# Binder mutations against a Shewanella orphan protein

A phenylalanine on a helix of the target, an orphan protein from Shewanella, offers its ring to three residues of a 91-residue minibinder.

Target: MEELINSAREINTKKLVVLCRLEPGCLGPDGAEHINTFCQIAERALVNLNADVCHWFLAPRLDKSLVEIQYSLAGKVLSRDKAVKFIGSFDQDLDDIEERFEDKLTQLINQYIARKRQT

Starting binder: SKLFDSFNPEQKKATEDFRKFVREKLQELAAMSDKEVAELAKEYIQIGEKASEKLRAVLSEKDFKVDYDEMMGFLKFYILNKTATYDLLNN

The two are predicted to dock like this:
């Protein structure tokens, strides 16, 4: 049954944690009022994206000193080179994964803006 | 699954036994350090492959491959995840 399989998938594996910080302006001129709600909604929509190796977090980028993308593994911040190496160990390509992420994020941004204009 | 429900009792038992075996090996590996998992990786994969022979003996090649690929895929992925994490964080 799938119960054993699901349990096996969740036993103590590590994922590349990817924190993406979003500029509020991506949601339009009033983006600051909506960016926190959007990040929560978008995180849920991203939960299954390459979920065997990645765990995605979104947060507002409210300070220019904060990097847009931060990688970590097992609680330790990684350089991008190490993140690439980790993903490569599974015969996957971080550039391809990030392209899928960016495409999905763009779709979610456009859908969110469209819904706001309809209310 | 629909495939499993179509199996006769001997096939069902062999399938359940193989899945239980793989879960027990995953639990053993989960109790190890990442270094120990890396050191025993090939042995555990070989043990899993040997255990799958009982399942192969009672299933068609097509039906065997479905369960084999899924269960051995979990075992191999778990081992690789622990090994890659250990190597990256210690190099």
């Amino acid at each position: 049954m799938e119960e054993l399989i699901n349990s096996a998938r969740e036993i103590n594996t590590k994922k590349l944690v990817v924190l993406c910080r979003l500029e509020p302006g991506c949601l339009g001129p009033d983006g600051a009022e909506h960016i926190n709600t959007f990040c929560q909604i978008a995180e849920r929509a991203l939960v299954n994206l390459n979920a065997d190796v990645c765990h995605w977090f979104l947060a507002p980028r409210l300070d220019k000193s904060l990097v847009e993308i931060q990688y970590s593994l097992a609680g330790k911040v990684l350089s991008r080179d190490k993140a690439v190496k980790f993903i490569g160990s599974f015969d996957q390509d971080l550039d391809d994964i990030e392209e899928r992420f960016e495409d999905k994020l763009t779709q979610l941004i456009n859908q969110y803006i469209a819904r706001k204009r309809q209310t | 699954s629909k495939l499993f429900d179509s199996f006769n009792p001997e096939q069902k038992k062999a399938t359940e036994d193989f899945r239980k075996f793989v879960r027990e090996k995953l639990q053993e590996l989960a109790a190890m350090s990442d270094k120990e998992v890396a050191e025993l990786a090939k042995e555990y994969i070989q043990i899993g492959e040997k255990a799958s022979e009982k399942l192969r003996a009672v299933l068609s090649e097509k039906d065997f491959k479905v369960d084999y690929d899924e269960m051995m895929g979990f075992l191999k992925f778990y081992i690789l995840n622990k090994t890659a994490t250990y190597d990256l964080l210690n190099n």

That ring is target F90. All structures and outcomes here are computed predictions, plausible but untested by experiment.

## Design 1: F to A at position 77, N to Y at position 81

Q: In binder helix 4, F77 touches target D52, V53 and F90, while N81 meets target T13, K14 and F90 and hydrogen-bonds to K14's backbone. What if both change?

A: Predicted affinity falls, with no reliable pose. Losing the hydrogen bond or the ring could be responsible. The start remains the working design.

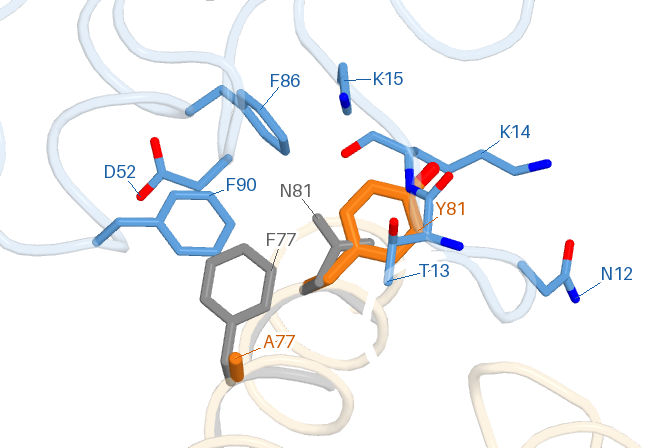
Mutations to A77 and Y81 overlaid on the earlier pose near target K14, D52 and F90, with old side chains gray, new ones orange and target residues blue. Each close-up shows one of several predicted models, with close polar atoms joined by dashes; the description keeps to bonds found in a majority of the models.

## Design 2: F to D at position 74

Q: Binder F74, in helix 4, rests against target I5, A8 and R9. How does aspartate compare?

A: Predicted affinity falls, and the binder's placement is uncertain. A short carboxylate probably cannot cover this largely nonpolar patch.

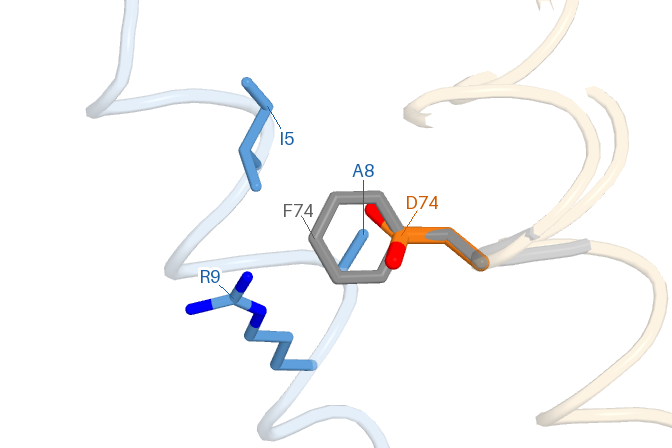
The mutation to D74 on the earlier pose, beside target I5, A8 and R9.

## Design 3: L to V at position 88

Q: Late in helix 4, binder L88 contacts target L78, K82, K85 and F86. What does valine do?

A: Predicted affinity rises sharply, making this the working design. V88 keeps those partners and adds target L73, while binder A84 reaches target F90. The shorter hydrophobic side chain may let the helix settle closer.

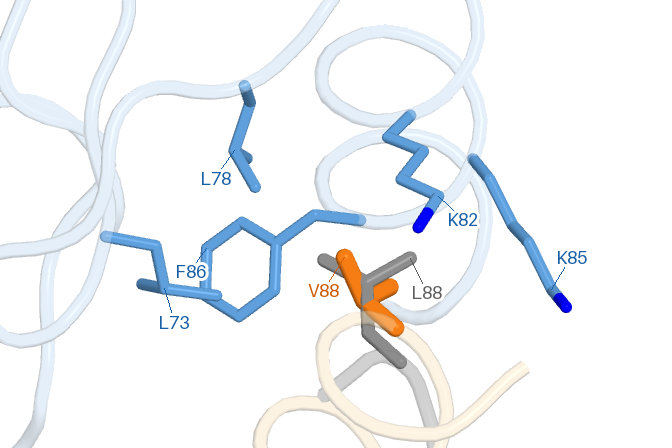
The mutation to V88 among target L73, L78, K82, K85 and F86.

## Design 4: D to Y at position 67

Q: Binder D67, in helix 4, has no consistent target partner. Does tyrosine matter here?

A: Predicted affinity falls steeply, so D67 stays. No dependable pose emerges, and the contacts do not explain the loss.

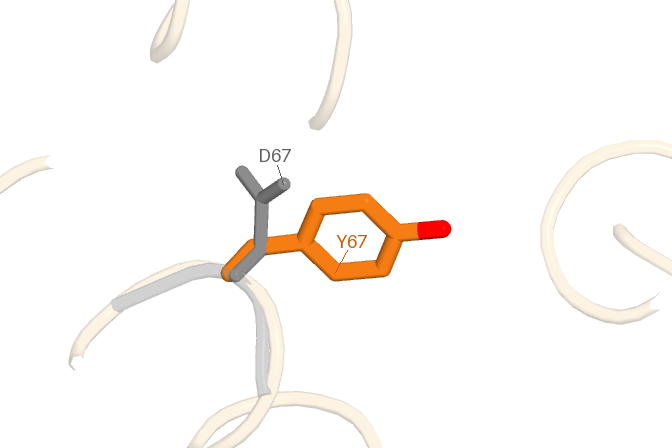
The mutation to Y67 on the earlier pose, with no target residue close enough to draw.

## Design 5: R to L at position 23

Q: Binder R23, in helix 2, touches target S7. How does leucine fare?

A: Predicted affinity rises, and L23 joins the working design. It contacts target S7 and A8, while binder E16 picks up target M1 and binder K20 picks up target L4. A compact, uncharged side chain probably fits better against these small residues.

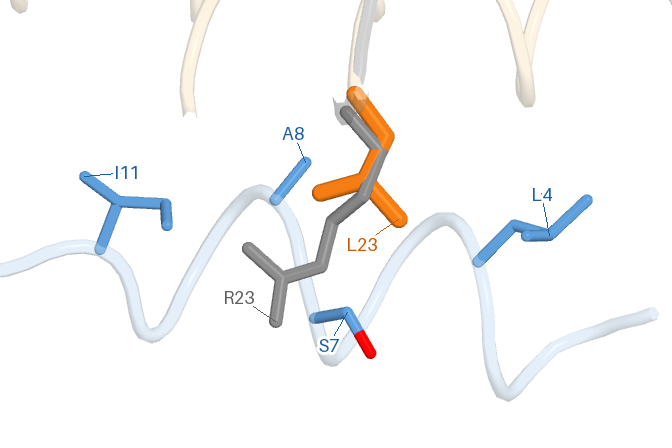
The mutation to L23 beside target L4, S7, A8 and I11.

## Design 6: L to M at position 26

Q: Binder L26, in helix 2, lies against target A8 and I11. What follows with methionine?

A: Predicted affinity falls heavily, and L26 is kept. The pose is unresolved, but since both residues are hydrophobic, leucine's branched shape may be what counts.

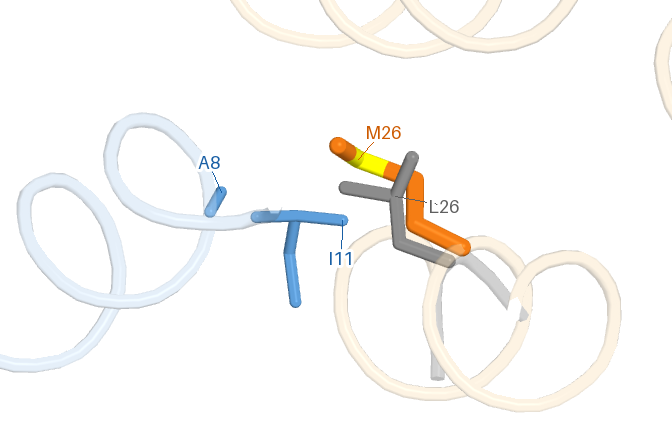
The mutation to M26 on the earlier pose, near target A8 and I11.

## Design 7: R to V at position 19

Q: Binder R19, in helix 2, spans target M1, L4 and I5. What changes with valine?

A: Predicted affinity holds about steady, and the working design keeps R19. V19 touches target M1 and L4 but misses I5, suggesting that arginine's reach and charge add little overall.

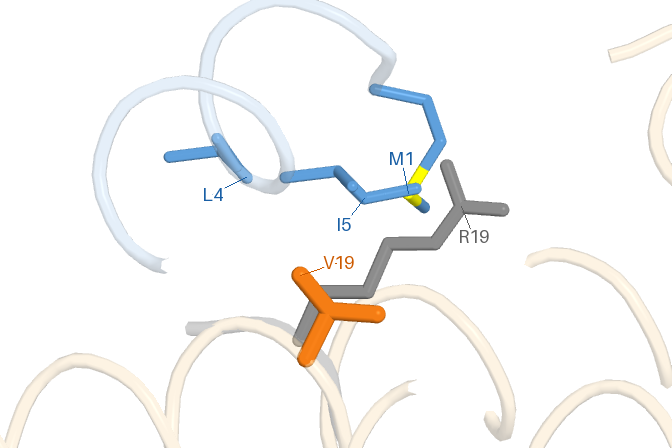
The mutation to V19 beside target M1, L4 and I5.

## Design 8: L to E at position 26, E to F at position 70

Q: Binder L26 touches target A8 and I11. Binder E70, in helix 4, contacts target I5 and forms a salt bridge with R9. What does replacing both do?

A: Predicted affinity falls sharply, no trustworthy pose appears, and neither mutation is kept. Placing a charge against nonpolar residues and removing a salt bridge could each be costly.

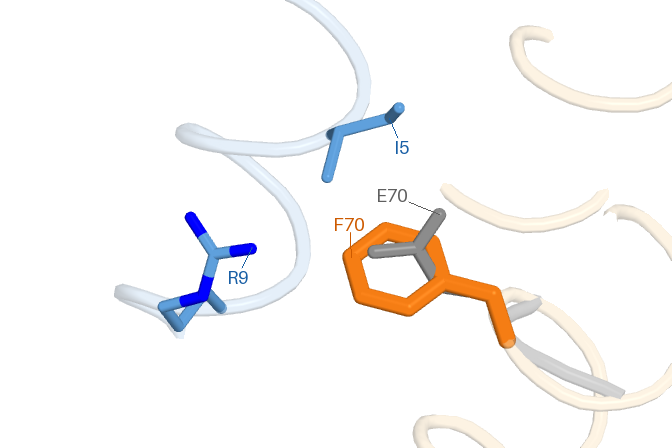
The mutation to F70 on the earlier pose, near target I5 and R9.

## Design 9: S to K at position 1, V to K at position 88

Q: Binder S1, in a loop, grazes target E2. Binder V88 sits among target L73, L78, K82, K85 and F86, with a backbone hydrogen bond to that K82. How do two lysines fare?

A: Predicted affinity falls far, leaving the pose uncertain and the working design unchanged. Binder K88 is the likelier cause, bringing positive charge to a hydrophobic patch flanked by lysines, though its effect is not isolated.

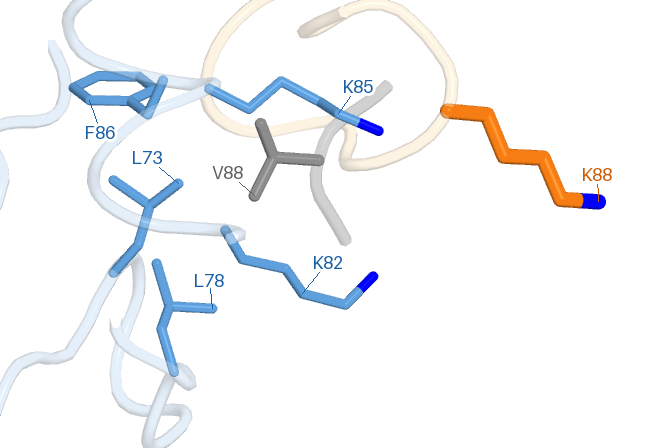
The mutation to K88 on the earlier pose, among target L78, K82, K85 and F86.

## Design 10: V to Q at position 88

Q: What if glutamine takes binder V88's place against those same target residues?

A: Predicted affinity falls steeply, without a reliable pose, so V88 stays. Glutamine is uncharged, but its length and polar amide probably suit this patch poorly.

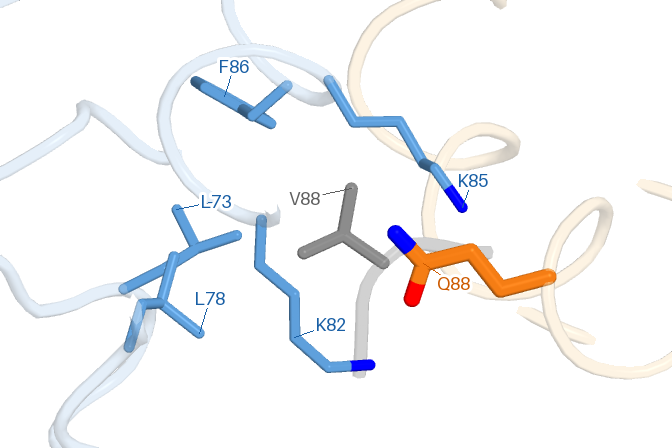
The mutation to Q88 on the earlier pose, near target L73, L78 and F86.

## Design 11: E to P at position 70, L to G at position 89

Q: In helix 4, binder E70 engages target I5 and R9, and binder L89 touches target L73 and K76. What do proline and glycine bring?

A: Predicted affinity falls greatly, the placement is unclear, and both mutations are dropped. Each removes a contacting side chain and may destabilize the helix, so neither can be singled out.

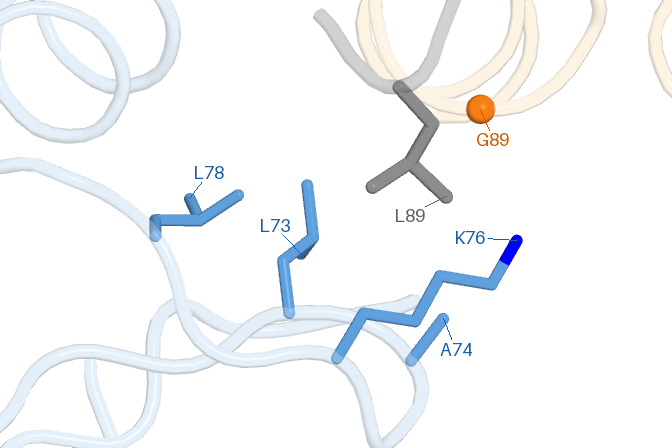
The mutation to G89 on the earlier pose, near target L73, A74, K76 and L78.

## Design 12: F to S at position 74

Q: Binder F74 covers target I5, A8 and R9. What happens with serine?

A: Predicted affinity falls sharply, and F74 remains. S74 makes no lasting contact and the binder moves, separating its R19 from target M1 and its L89 from target L73. Together with the aspartate result, this suggests that the ring anchors the pose.

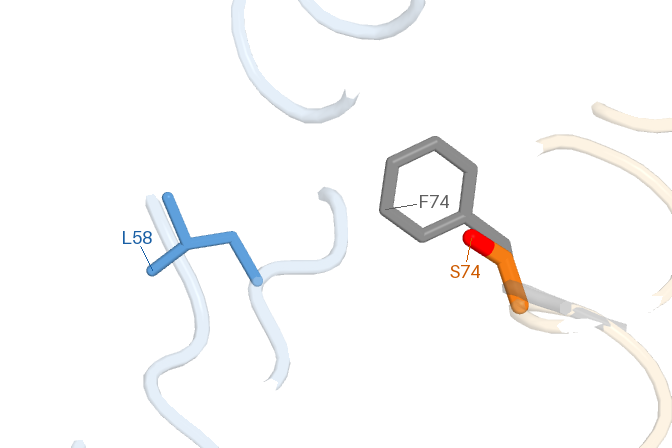
The mutation to S74, with the old binder laid onto the new pose and target L58 drawn.

## Design 13: Y to I at position 78, A to V at position 84

Q: In helix 4, binder Y78 meets target I11 and T13, and binder A84 meets target F86 and F90. How do branched replacements compare?

A: Predicted affinity is essentially unchanged, and neither is adopted. I78 loses target T13, while V84 adds target S89. Salt bridges form from binder D34 to target K14 and from binder D87 to target K85. However, binder K82 nears the like-charged target K14, and binder F77 loses target D52. These gains and losses may cancel.

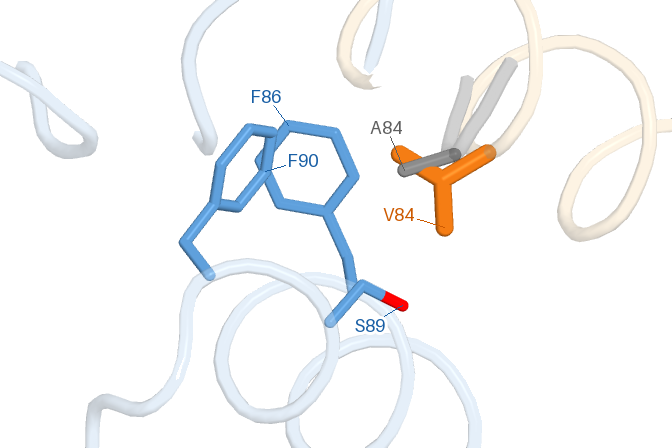
The mutation to V84 beside target F86, S89 and F90.

## Design 14: A to K at position 57, F to G at position 77

Q: Binder A57, in helix 3, has no regular target contact, whereas binder F77 touches target T13, D52, V53 and F90. What results from changing both?

A: Predicted affinity stays about level, and the working design stands. Neither new residue holds a target contact, so F77 seems dispensable despite its many neighbors. This points tentatively to position 81 as the trouble in design 1.

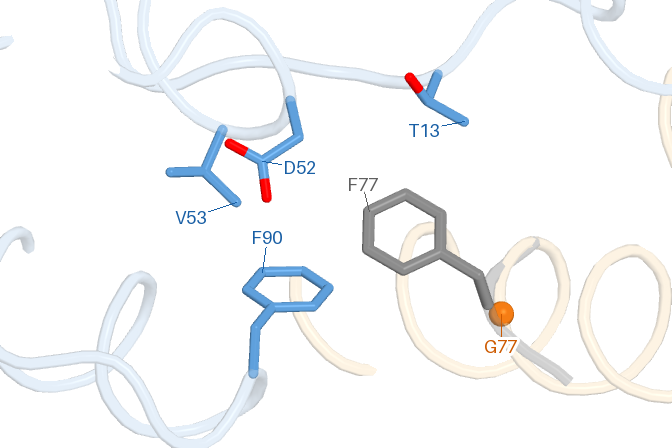
The mutation to G77 near target T13, D52, V53 and F90.

## Design 15: R to V at position 19, L to T at position 80

Q: Binder R19 contacts target M1, L4 and I5, and binder L80, in helix 4, contacts target S89 and F90. How do valine and threonine fare together?

A: Predicted affinity rises, and both enter the working design. V19 retains target M1 and L4, and T80 keeps both partners. Binder D34 gains a salt bridge to target K14, while binder A84 loses target F90. Since V19 alone is neutral, T80 appears to make the difference, alone or in combination. Its small polar side chain may suit the neighboring target serine.

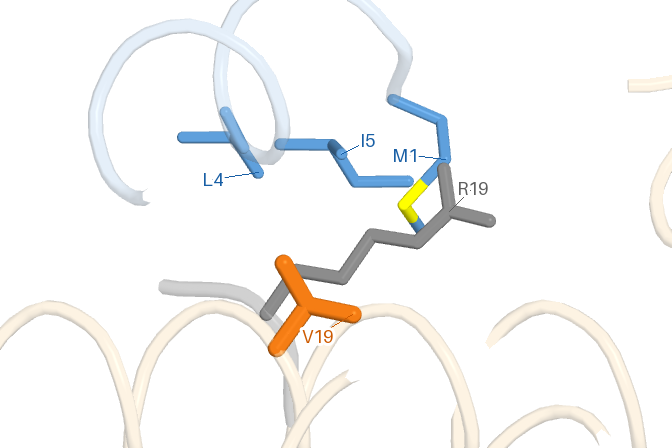
The mutation to V19 near target M1, L4 and I5.

## Design 16: L to S at position 23, V to Q at position 88

Q: Binder L23 rests on target S7 and A8, and binder V88 on the patch around target L78 and F86. What if both become polar?

A: Predicted affinity falls heavily, with no dependable pose, and both are discarded. Q88 alone already causes a large drop, so the effect of S23 is unknown.

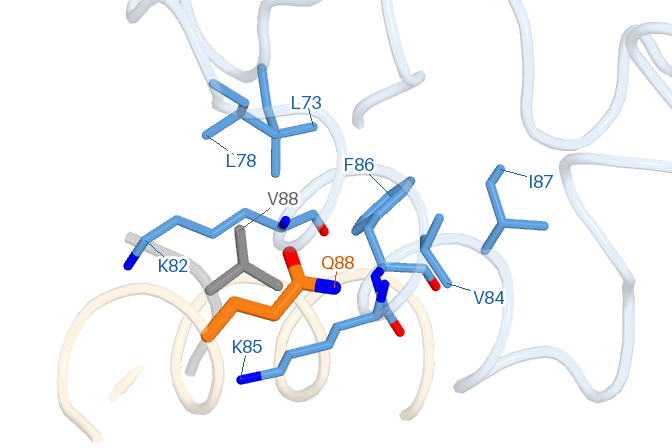
The mutation to Q88 on the earlier pose, among target L73, L78, K82, K85 and F86.

## The final design and what the target wants

Design 15 is the best overall, with predicted affinity far above the start and a confidently modelled interface. It carries V19, L23, T80 and V88.

Final binder: SKLFDSFNPEQKKATEDFVKFVLEKLQELAAMSDKEVAELAKEYIQIGEKASEKLRAVLSEKDFKVDYDEMMGFLKFYITNKTATYDVLNN

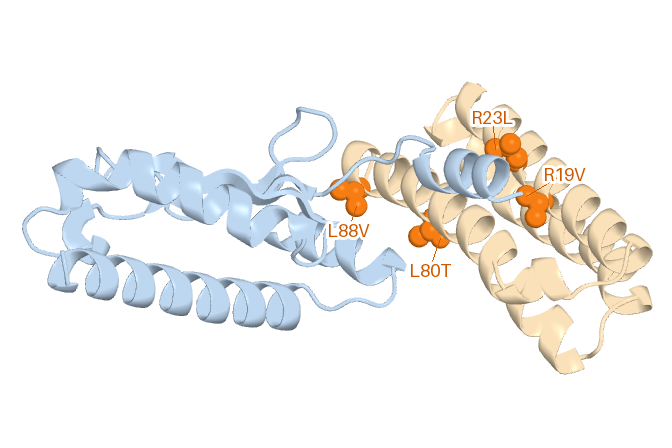
The final complex, with the target pale blue, the binder pale orange and side chains that differ from the start as orange spheres.

The predictions favor well-fitted hydrophobic side chains in two regions. Against the target's first helix and adjoining I11, they favor the binder's aromatic F74 and branched L23 and L26. Against target L73, L78 and F86, they favor a compact valine at binder position 88. Between these regions, binder T80 is preferred, at least alongside V19, and N81 seems worth keeping for its hydrogen bond to the target backbone. Binder positions 19, 77, 78 and 84 appear more tolerant.

The predictions argue against small polar residues at binder position 74, longer or polar ones at 88, methionine at 26 and tyrosine at 67. Less directly, they also discourage a charge at 26 and the pairing of proline at 70 with glycine at 89.